# Supplementary Note: Side-Chain Substitutions in a Helical Minibinder Against a Beta-Ketoacyl Synthase-Like Domain

## The starting design and its seat

The target was a bacterial beta-ketoacyl synthase-like N-terminal domain-containing protein, and the binder was an 83-residue helical minibinder.

Target sequence: MTTKRDTIVVVGVGARTPLGFDTASSAAAVRAGISAIQDHPYMIDRFGERMKVTRDIGLDDGLRGPDRAVELAVFPALDALRPFLELGHSAEVTLILSTGEPRPGQPDGFAAQVDMRLRKRLAQHVVLEGGGSTAGGHAGGLIAIYHACKSLREGRTKFCLAGGVDTYLEPETLEWLDENEQLHSEGNIYGLCPGEAAGFTLLTTLAVARAHRLHPLLEVVGSSIASEENRIKTETVVLGEGLGAAFRFLFQDAPIDKVDRIICDMNGERYRGNEYGFAVIRNPGRFKDAADFETPADCWGDVGAASGPLFVSLITEAEARGYQPGPLSLIWASSENGARAGVLLGGPRKVA

Starting binder sequence: MDELREEIYELFYKLEQLFMKLGDDLDEESIEAAMELLDEFRDIMKSNEDPEEQKKMMEELKKKLEELLEKLEKEEEEAKKEQ

In silico complex, binder last:
Amino acid sequence: MTTKRDTIVVVGVGARTPLGFDTASSAAAVRAGISAIQDHPYMIDRFGERMKVTRDIGLDDGLRGPDRAVELAVFPALDALRPFLELGHSAEVTLILSTGEPRPGQPDGFAAQVDMRLRKRLAQHVVLEGGGSTAGGHAGGLIAIYHACKSLREGRTKFCLAGGVDTYLEPETLEWLDENEQLHSEGNIYGLCPGEAAGFTLLTTLAVARAHRLHPLLEVVGSSIASEENRIKTETVVLGEGLGAAFRFLFQDAPIDKVDRIICDMNGERYRGNEYGFAVIRNPGRFKDAADFETPADCWGDVGAASGPLFVSLITEAEARGYQPGPLSLIWASSENGARAGVLLGGPRKVA
Amino acid sequence: MDELREEIYELFYKLEQLFMKLGDDLDEESIEAAMELLDEFRDIMKSNEDPEEQKKMMEELKKKLEELLEKLEKEEEEAKKEQ
């Protein structure tokens, strides 16, 4: 007799990106290869050119700091919760939120301020209990999903809203990226295009979803975190040890089948591509076509901590509309602080 | 030193491209060799006590990497002939 782990499922998603205000519109634009990358209205880089950014077109330019992040996050969070809220439930939902890593122009405790204010905005719709926030960076949204899965498996919560929100668009942050030679330009083709977005994923177990008549949208086949000691902005070279370990942990807990789809947070920076290549070498035989990866930052810019949950939204939309290339998708992301995370996603469980 | 490091990085890039192209055609010996070369590179990068000795280690790594690449490029060409 064998003991089986309870299956973790996605039952809601929400997205707000420079491409659109919901999952369907953002996913359609990414599928079509439409890019929101544009000249910043007034910020100039060190070459005398307008900075290349993506911006939410619905928010006032004067909205800054934690309030801007909250306005990015509220509607995607509600969209992810919508199937739960439509059932009239009063059950508690755990919120696990990530923001970008600390940056110039952000107040101390930025993640905690966004979390506190977001909870206040959502309080009239849902009882939010437990969880917390971190300044997790690019991997932060996937780390939130990892912790949600752990809490659900351990029975500490029945419903978990995991998400990420990020904005690079404070002038001090943009100047700091320019000083670090991280901005994309004609003079720096391996630079990133800074952006902003929010993404949320509502997670539960298959048993709870069925008991509450919630429709599973995807299965979380596995999730993993690891750490890269050879980080950028140090005197070391990124060699893919952390990302390689994240993939290895993920594949140890997942079916033997090859990955059919890969979506990641590559943003133009050379080390991210090299890191992935090293991780592929360290995980031979696990990819149907490791060279066929997707980088949505080409369309919505670098959206940092929102990346992972937004990748879940892309896969959810592709599954719903029948254009997924195969049953197994890998999403991953890499934070500058060394955190690495991966998630394997499958289609919804079918019931005969 | 920075130039030698960049050369090794470019060789690893070529290696990853061949791994992606060959896929299931890779034998276990080539996979093990590639993983050993990555570990060796990491160890050299952490061992910075003597710059001249580190350079010798990097040059030796470069030779091993070039040999593996040559083997895999030959295998890629042979795979095309059997199509």

All structures and outcomes described here were computed from models of the interface; none was measured in an experiment.

In the starting model, two binder helices lay across the target. Helix 1 placed Y9, F12, L15, E16, F19 and M20 along a largely greasy strip that included the target's V237, F278, I281 and A290. Helix 2 brought L38 to F278 and I281, and F41 and R42 to L239, with R42 also pairing with E241. In the loop between the helices, D24 formed a salt bridge with K258. Each step below changed two binder residues at once, so its outcome belongs to the pair.

## The helix faces and the connecting loop

The first step combined E16R and L38F. E16, in helix 1, lay against the target's G277 and I281; L38, in helix 2, touched F278, I281 and R282. For this variant, the predicted binding affinity declined, and the incumbent stayed. The model gave no dependable placement for either new side chain, so contacts cannot explain the result. Arginine's bulk and charge may have suited the G277 and I281 surface poorly.

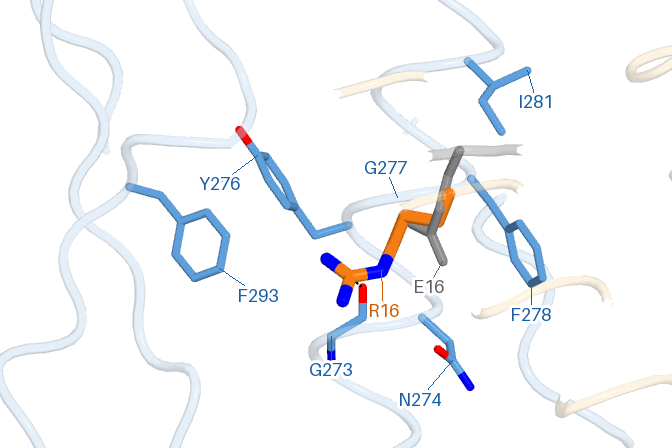
Close-up of E16R, with the old side chain in gray, the new one in orange and target residues including G277, F278 and I281 in blue. In every panel, a dashed line is a polar contact in that particular model; the text goes by what most predictions agree on, which may be fewer bonds.

The next step paired D24W with K46Y. D24 held the loop's salt bridge with K258, while K46, late in helix 2, only grazed E229. The pair was predicted to destabilize the complex, and it was dropped. Its binding pose was uncertain, but tryptophan cannot replace the aspartate's negative charge opposite K258.

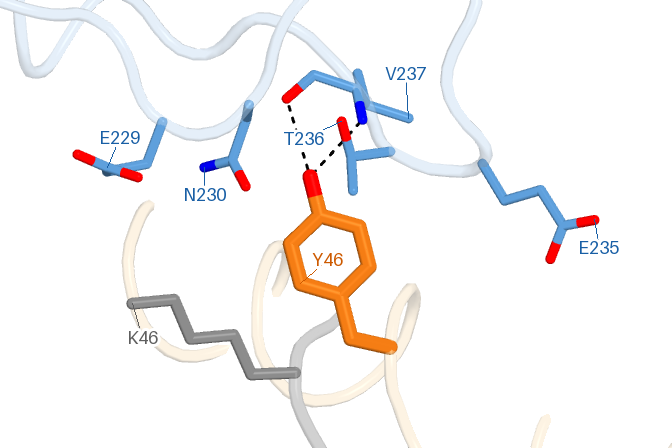
Close-up of K46Y near the target's E229, N230 and V237.

## Positions 9, 16 and the facing helix

Y9F and F41L were then tried together. Y9, near the start of helix 1, contacted V237, N274 and F278; F41, in helix 2, rested on L239. The variant's modelled affinity was similar to the incumbent's, which was retained. F9 kept V237 and F278 but lost N274, and L41 still covered L239. A salt bridge between the binder's D39 and R282 also disappeared. The largely preserved greasy contacts may account for the small net effect.

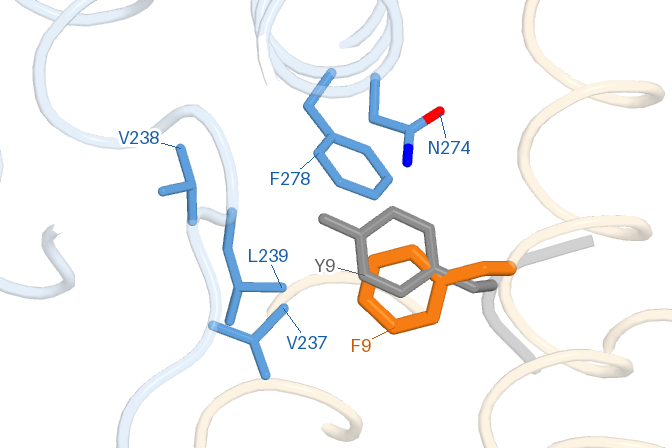
Close-up of Y9F beside the target's V237, N274 and F278.

The following step joined E16D to R42M. E16 still sat on G277 and I281, and R42 touched L239 and E241, pairing with the latter's charge. For this variant, the predicted binding affinity declined, so neither mutation was carried forward. No reliable pose emerged. Methionine, being uncharged, could not have kept the salt bridge to E241.

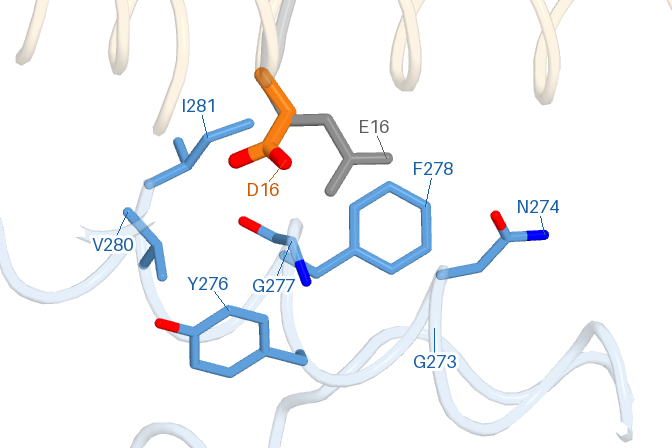
Close-up of E16D laid onto the earlier design's pose, with the target's N274, G277 and I281.

Y9F returned, this time with E16Q. The residues being replaced had the same contacts as before: Y9 with V237, N274 and F278, and E16 with G277 and I281. The pair was predicted to stabilize the complex by a large margin and became the incumbent. Q16 kept its neighbors, added F278, and hydrogen-bonded through its side chain to the backbone of N274. F9 met V237 and L239. Losing a charge while gaining that hydrogen bond plausibly helped, although the contribution of Y9F was not isolated.

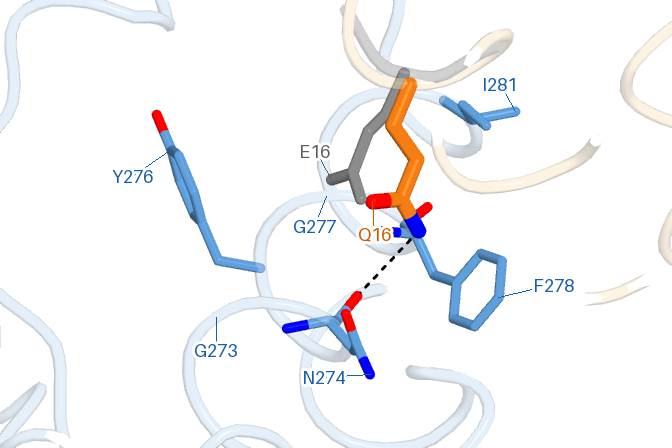
Close-up of E16Q among the target's N274, G277, F278 and I281.

## The middle of helix 2 and the loop

M35E and F41Y came next, both in helix 2. M35 lay against R282, and F41 against L239. The variant's computed affinity was higher than the incumbent's, and both mutations were kept. E35 made only slight contact with R282, while Y41 stayed on L239. Elsewhere, F9 exchanged V237 and L239 for N274, and F19 reached P284. A negative charge near R282 is a reasonable but unproven source of the gain.

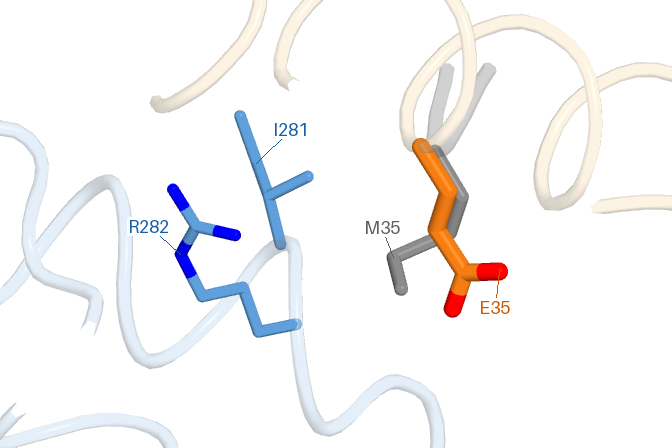
Close-up of M35E near the target's I281 and R282.

The next step combined G23N with Y41F, which restored the original phenylalanine. G23, in the loop, had no steady target contact; Y41 covered L239. For this variant, the predicted binding affinity improved, and it became the incumbent. The side chain of N23 hydrogen-bonded to the backbone of F287, an interaction glycine has no side chain to make. F41 remained on L239, and F9 regained V237, L239 and F278. The new hydrogen bond may have contributed, but the two changes were not separated.

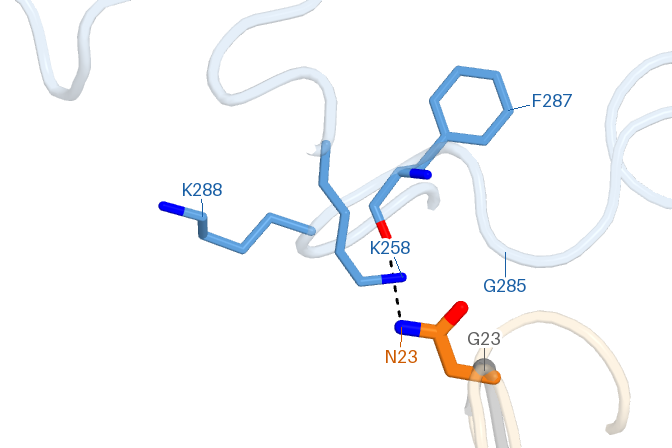
Close-up of G23N near the target's K258, G285 and F287.

## Helix 1 and its neighbor at position 38

Y13Q and M20I were introduced together in helix 1. Y13 had no steady target contact, whereas M20 lay among Y276, V280, A290 and A291. The pair was predicted to destabilize the complex severely, and it was discarded. Q13 gained a hydrogen bond with N274, but I20 touched only the two alanines. Isoleucine's shorter reach is a likely reason for the lost contacts.

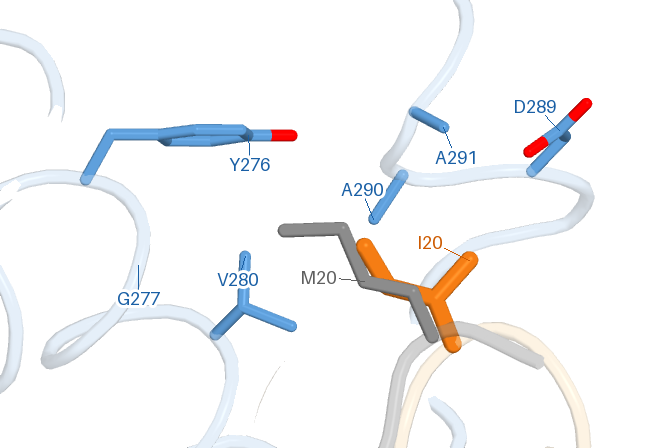
Close-up of M20I among the target's Y276, V280, A290 and A291.

Q16T was then paired with L38E. Q16 contacted G277 and I281 and hydrogen-bonded to the backbone of N274; L38 touched F278, I281 and R282. The variant's modelled affinity was far lower than the incumbent's, which stayed in place. T16 bonded to the backbone of G277 instead and lost I281. E38 kept all its neighbors and even gained a salt bridge with R282. One possible cost was placing a charge against greasy F278 and I281.

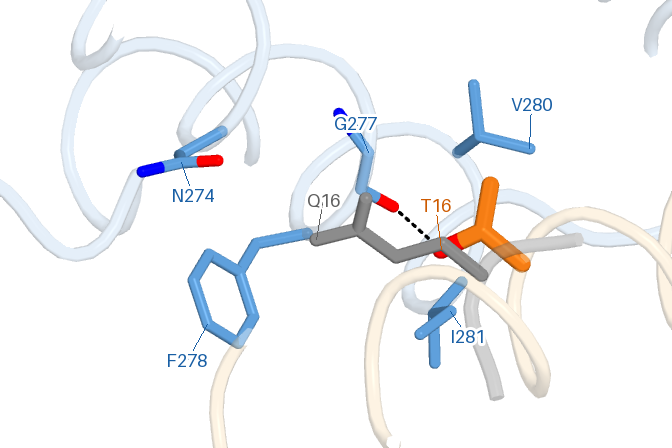
Close-up of Q16T near the target's N274, G277 and I281.

## The loop charge and the start of helix 2

The next step set D24K beside E70A. D24 paired with K258, while E70, in helix 3, had no steady target contact. For this variant, the predicted binding affinity fell sharply, and the incumbent was unchanged. Neither replacement could be placed with confidence. Lysine at position 24 would set like charges opposite each other, which is a plausible penalty.

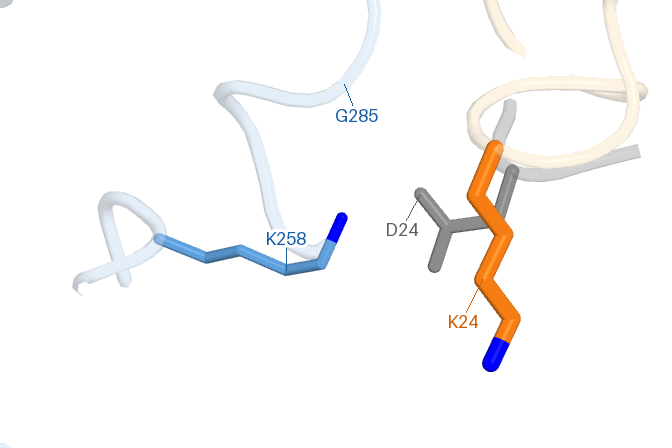
Close-up of D24K facing the target's K258 and G285.

I31F and N48D followed. I31, early in helix 2, rested on P284; N48, in the loop after that helix, had no steady target contact. The pair was predicted to weaken the complex greatly, and it was not kept. F31 still met P284, and D48 remained without a partner. D39 regained its salt bridge with R282, but L15 and L38 both lost I281. The bulkier phenylalanine may have disturbed this packing.

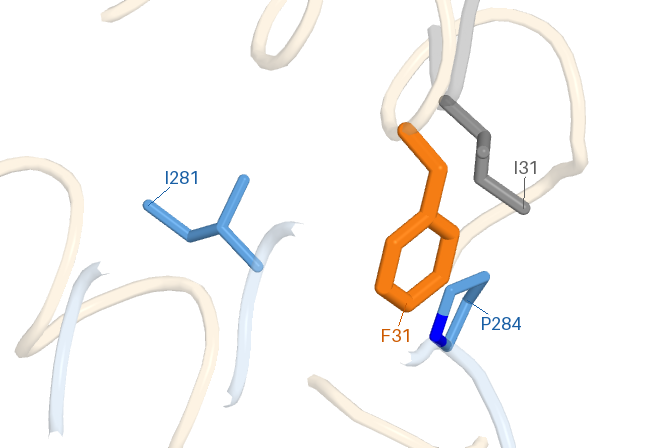
Close-up of I31F against the target's I281 and P284.

## The V237 to E241 edge

F12Y in helix 1 was combined with M45R in helix 2. F12 covered F278, and M45 covered V237. The variant's computed affinity was far lower than the incumbent's, so both mutations were rejected. Y12 and R45 kept those same contacts, though R42 lost L239. The contacts alone do not explain so large a drop; added polarity against greasy residues is one possibility.

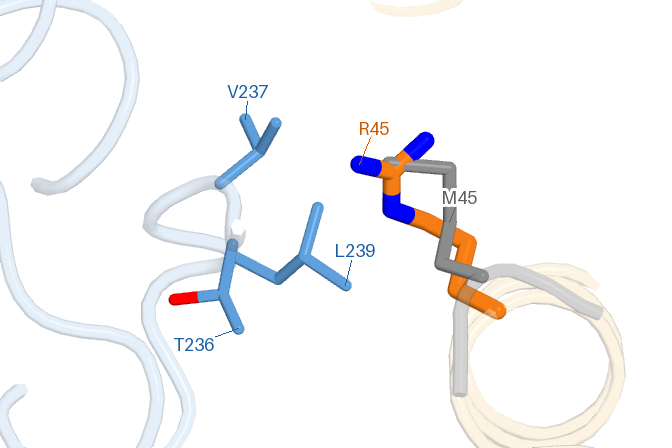
Close-up of M45R at the target's T236, V237 and L239.

Next came F9N with R42E. F9 touched V237, L239 and F278; R42 lay on L239 and E241 and paired with E241. For this variant, the predicted binding affinity declined, and the incumbent held. N9 lost all steady contact with the target. E42 found a salt bridge with R282 but now faced the like charge of E241. Small, polar asparagine was probably a poor substitute for phenylalanine on this greasy patch.

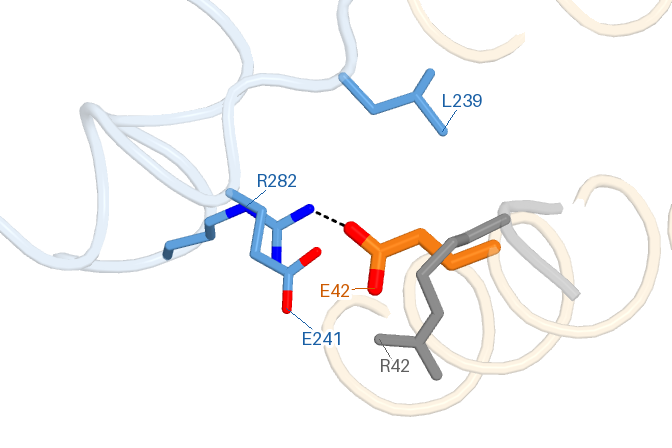
Close-up of R42E near the target's L239, E241 and R282.

## The loop, position 16 and the E241 contact

N23W and R42N were tested together. N23 hydrogen-bonded to the backbone of F287, and R42 again held L239 and E241. The pair was predicted to destabilize the complex severely, and it was set aside. The pose was not trustworthy, but neutral asparagine at position 42 could not have maintained the salt bridge.

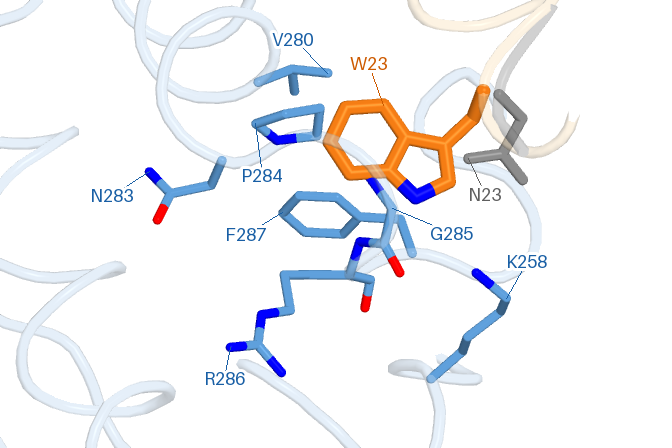
Close-up of N23W laid onto the earlier design's pose, with the target's K258, P284 and F287.

Q16Y was then joined by E35Q. Q16 held G277, I281 and the backbone of N274, while E35 barely reached R282. The variant's modelled affinity was lower than the incumbent's, which remained. This happened despite new contacts: Y16 reached Y276 and V280 and hydrogen-bonded to the backbone of A290, and Q35 did likewise to that of I281. M20, however, lost Y276 and V280, perhaps because the larger tyrosine displaced it.

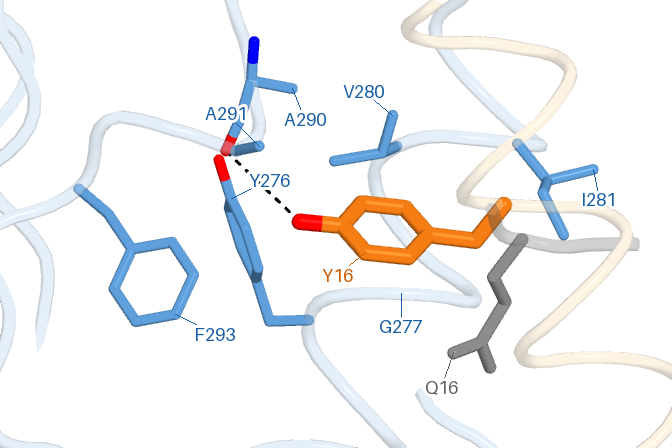
Close-up of Q16Y among the target's Y276, G277, I281 and A290.

The last step paired N23S with R42P. N23 bonded to the backbone of F287; R42 contacted L239 and E241 and carried the salt bridge. For this variant, the predicted binding affinity dropped sharply, and neither mutation was adopted. S23 scarcely met F287. P42 still touched L239 and E241 but had no charge to pair, and proline tends to disrupt helices.

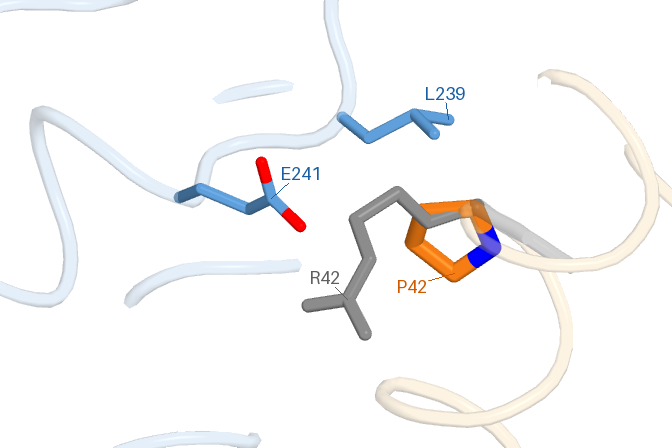
Close-up of R42P beside the target's L239 and E241.

The best design overall was therefore the one that gained G23N. It differed from the start by Y9F, E16Q, G23N and M35E, and its predicted affinity was far higher.

Final binder sequence: MDELREEIFELFYKLQQLFMKLNDDLDEESIEAAEELLDEFRDIMKSNEDPEEQKKMMEELKKKLEELLEKLEKEEEEAKKEQ

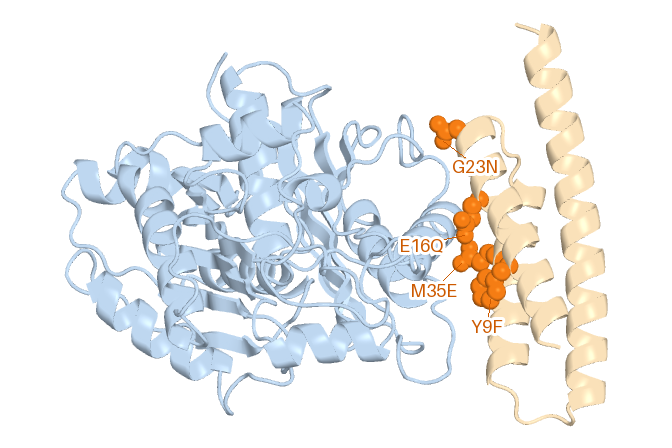
The whole final complex, with the target in pale blue, the binder in pale orange and the side chains that differ from the start as orange spheres.

## What this target wants from a binder

The predictions favor a greasy core flanked by a few well-matched polar contacts. F9 and F12 serve V237 and F278, L15 and L38 serve I281, and M20 fills the space near Y276, V280 and the alanines. At position 41, phenylalanine and tyrosine both appeared in improved designs, and leucine in a neutral one, so a greasy or aromatic side chain over L239 seems sufficient.

Position 16 favors glutamine: designs with glutamate, aspartate, arginine, threonine or tyrosine there all ranked lower, though other mutations often changed alongside. Asparagine suits position 23, where it can reach the backbone of F287. An acid at position 24 matches K258, and arginine at position 42 matches E241; every replacement tried at either position accompanied a decline. Glutamate at position 35 is favored more tentatively, since its contact is slight.

The predictions advise against placing charge on the F278 and I281 surface, reversing the charges opposite K258 or E241, and shortening M20. They also caution against judging a variant by its contacts alone, because several gained a hydrogen bond or salt bridge and still ranked lower. As mutations were made in pairs, these lessons remain inferences about each position.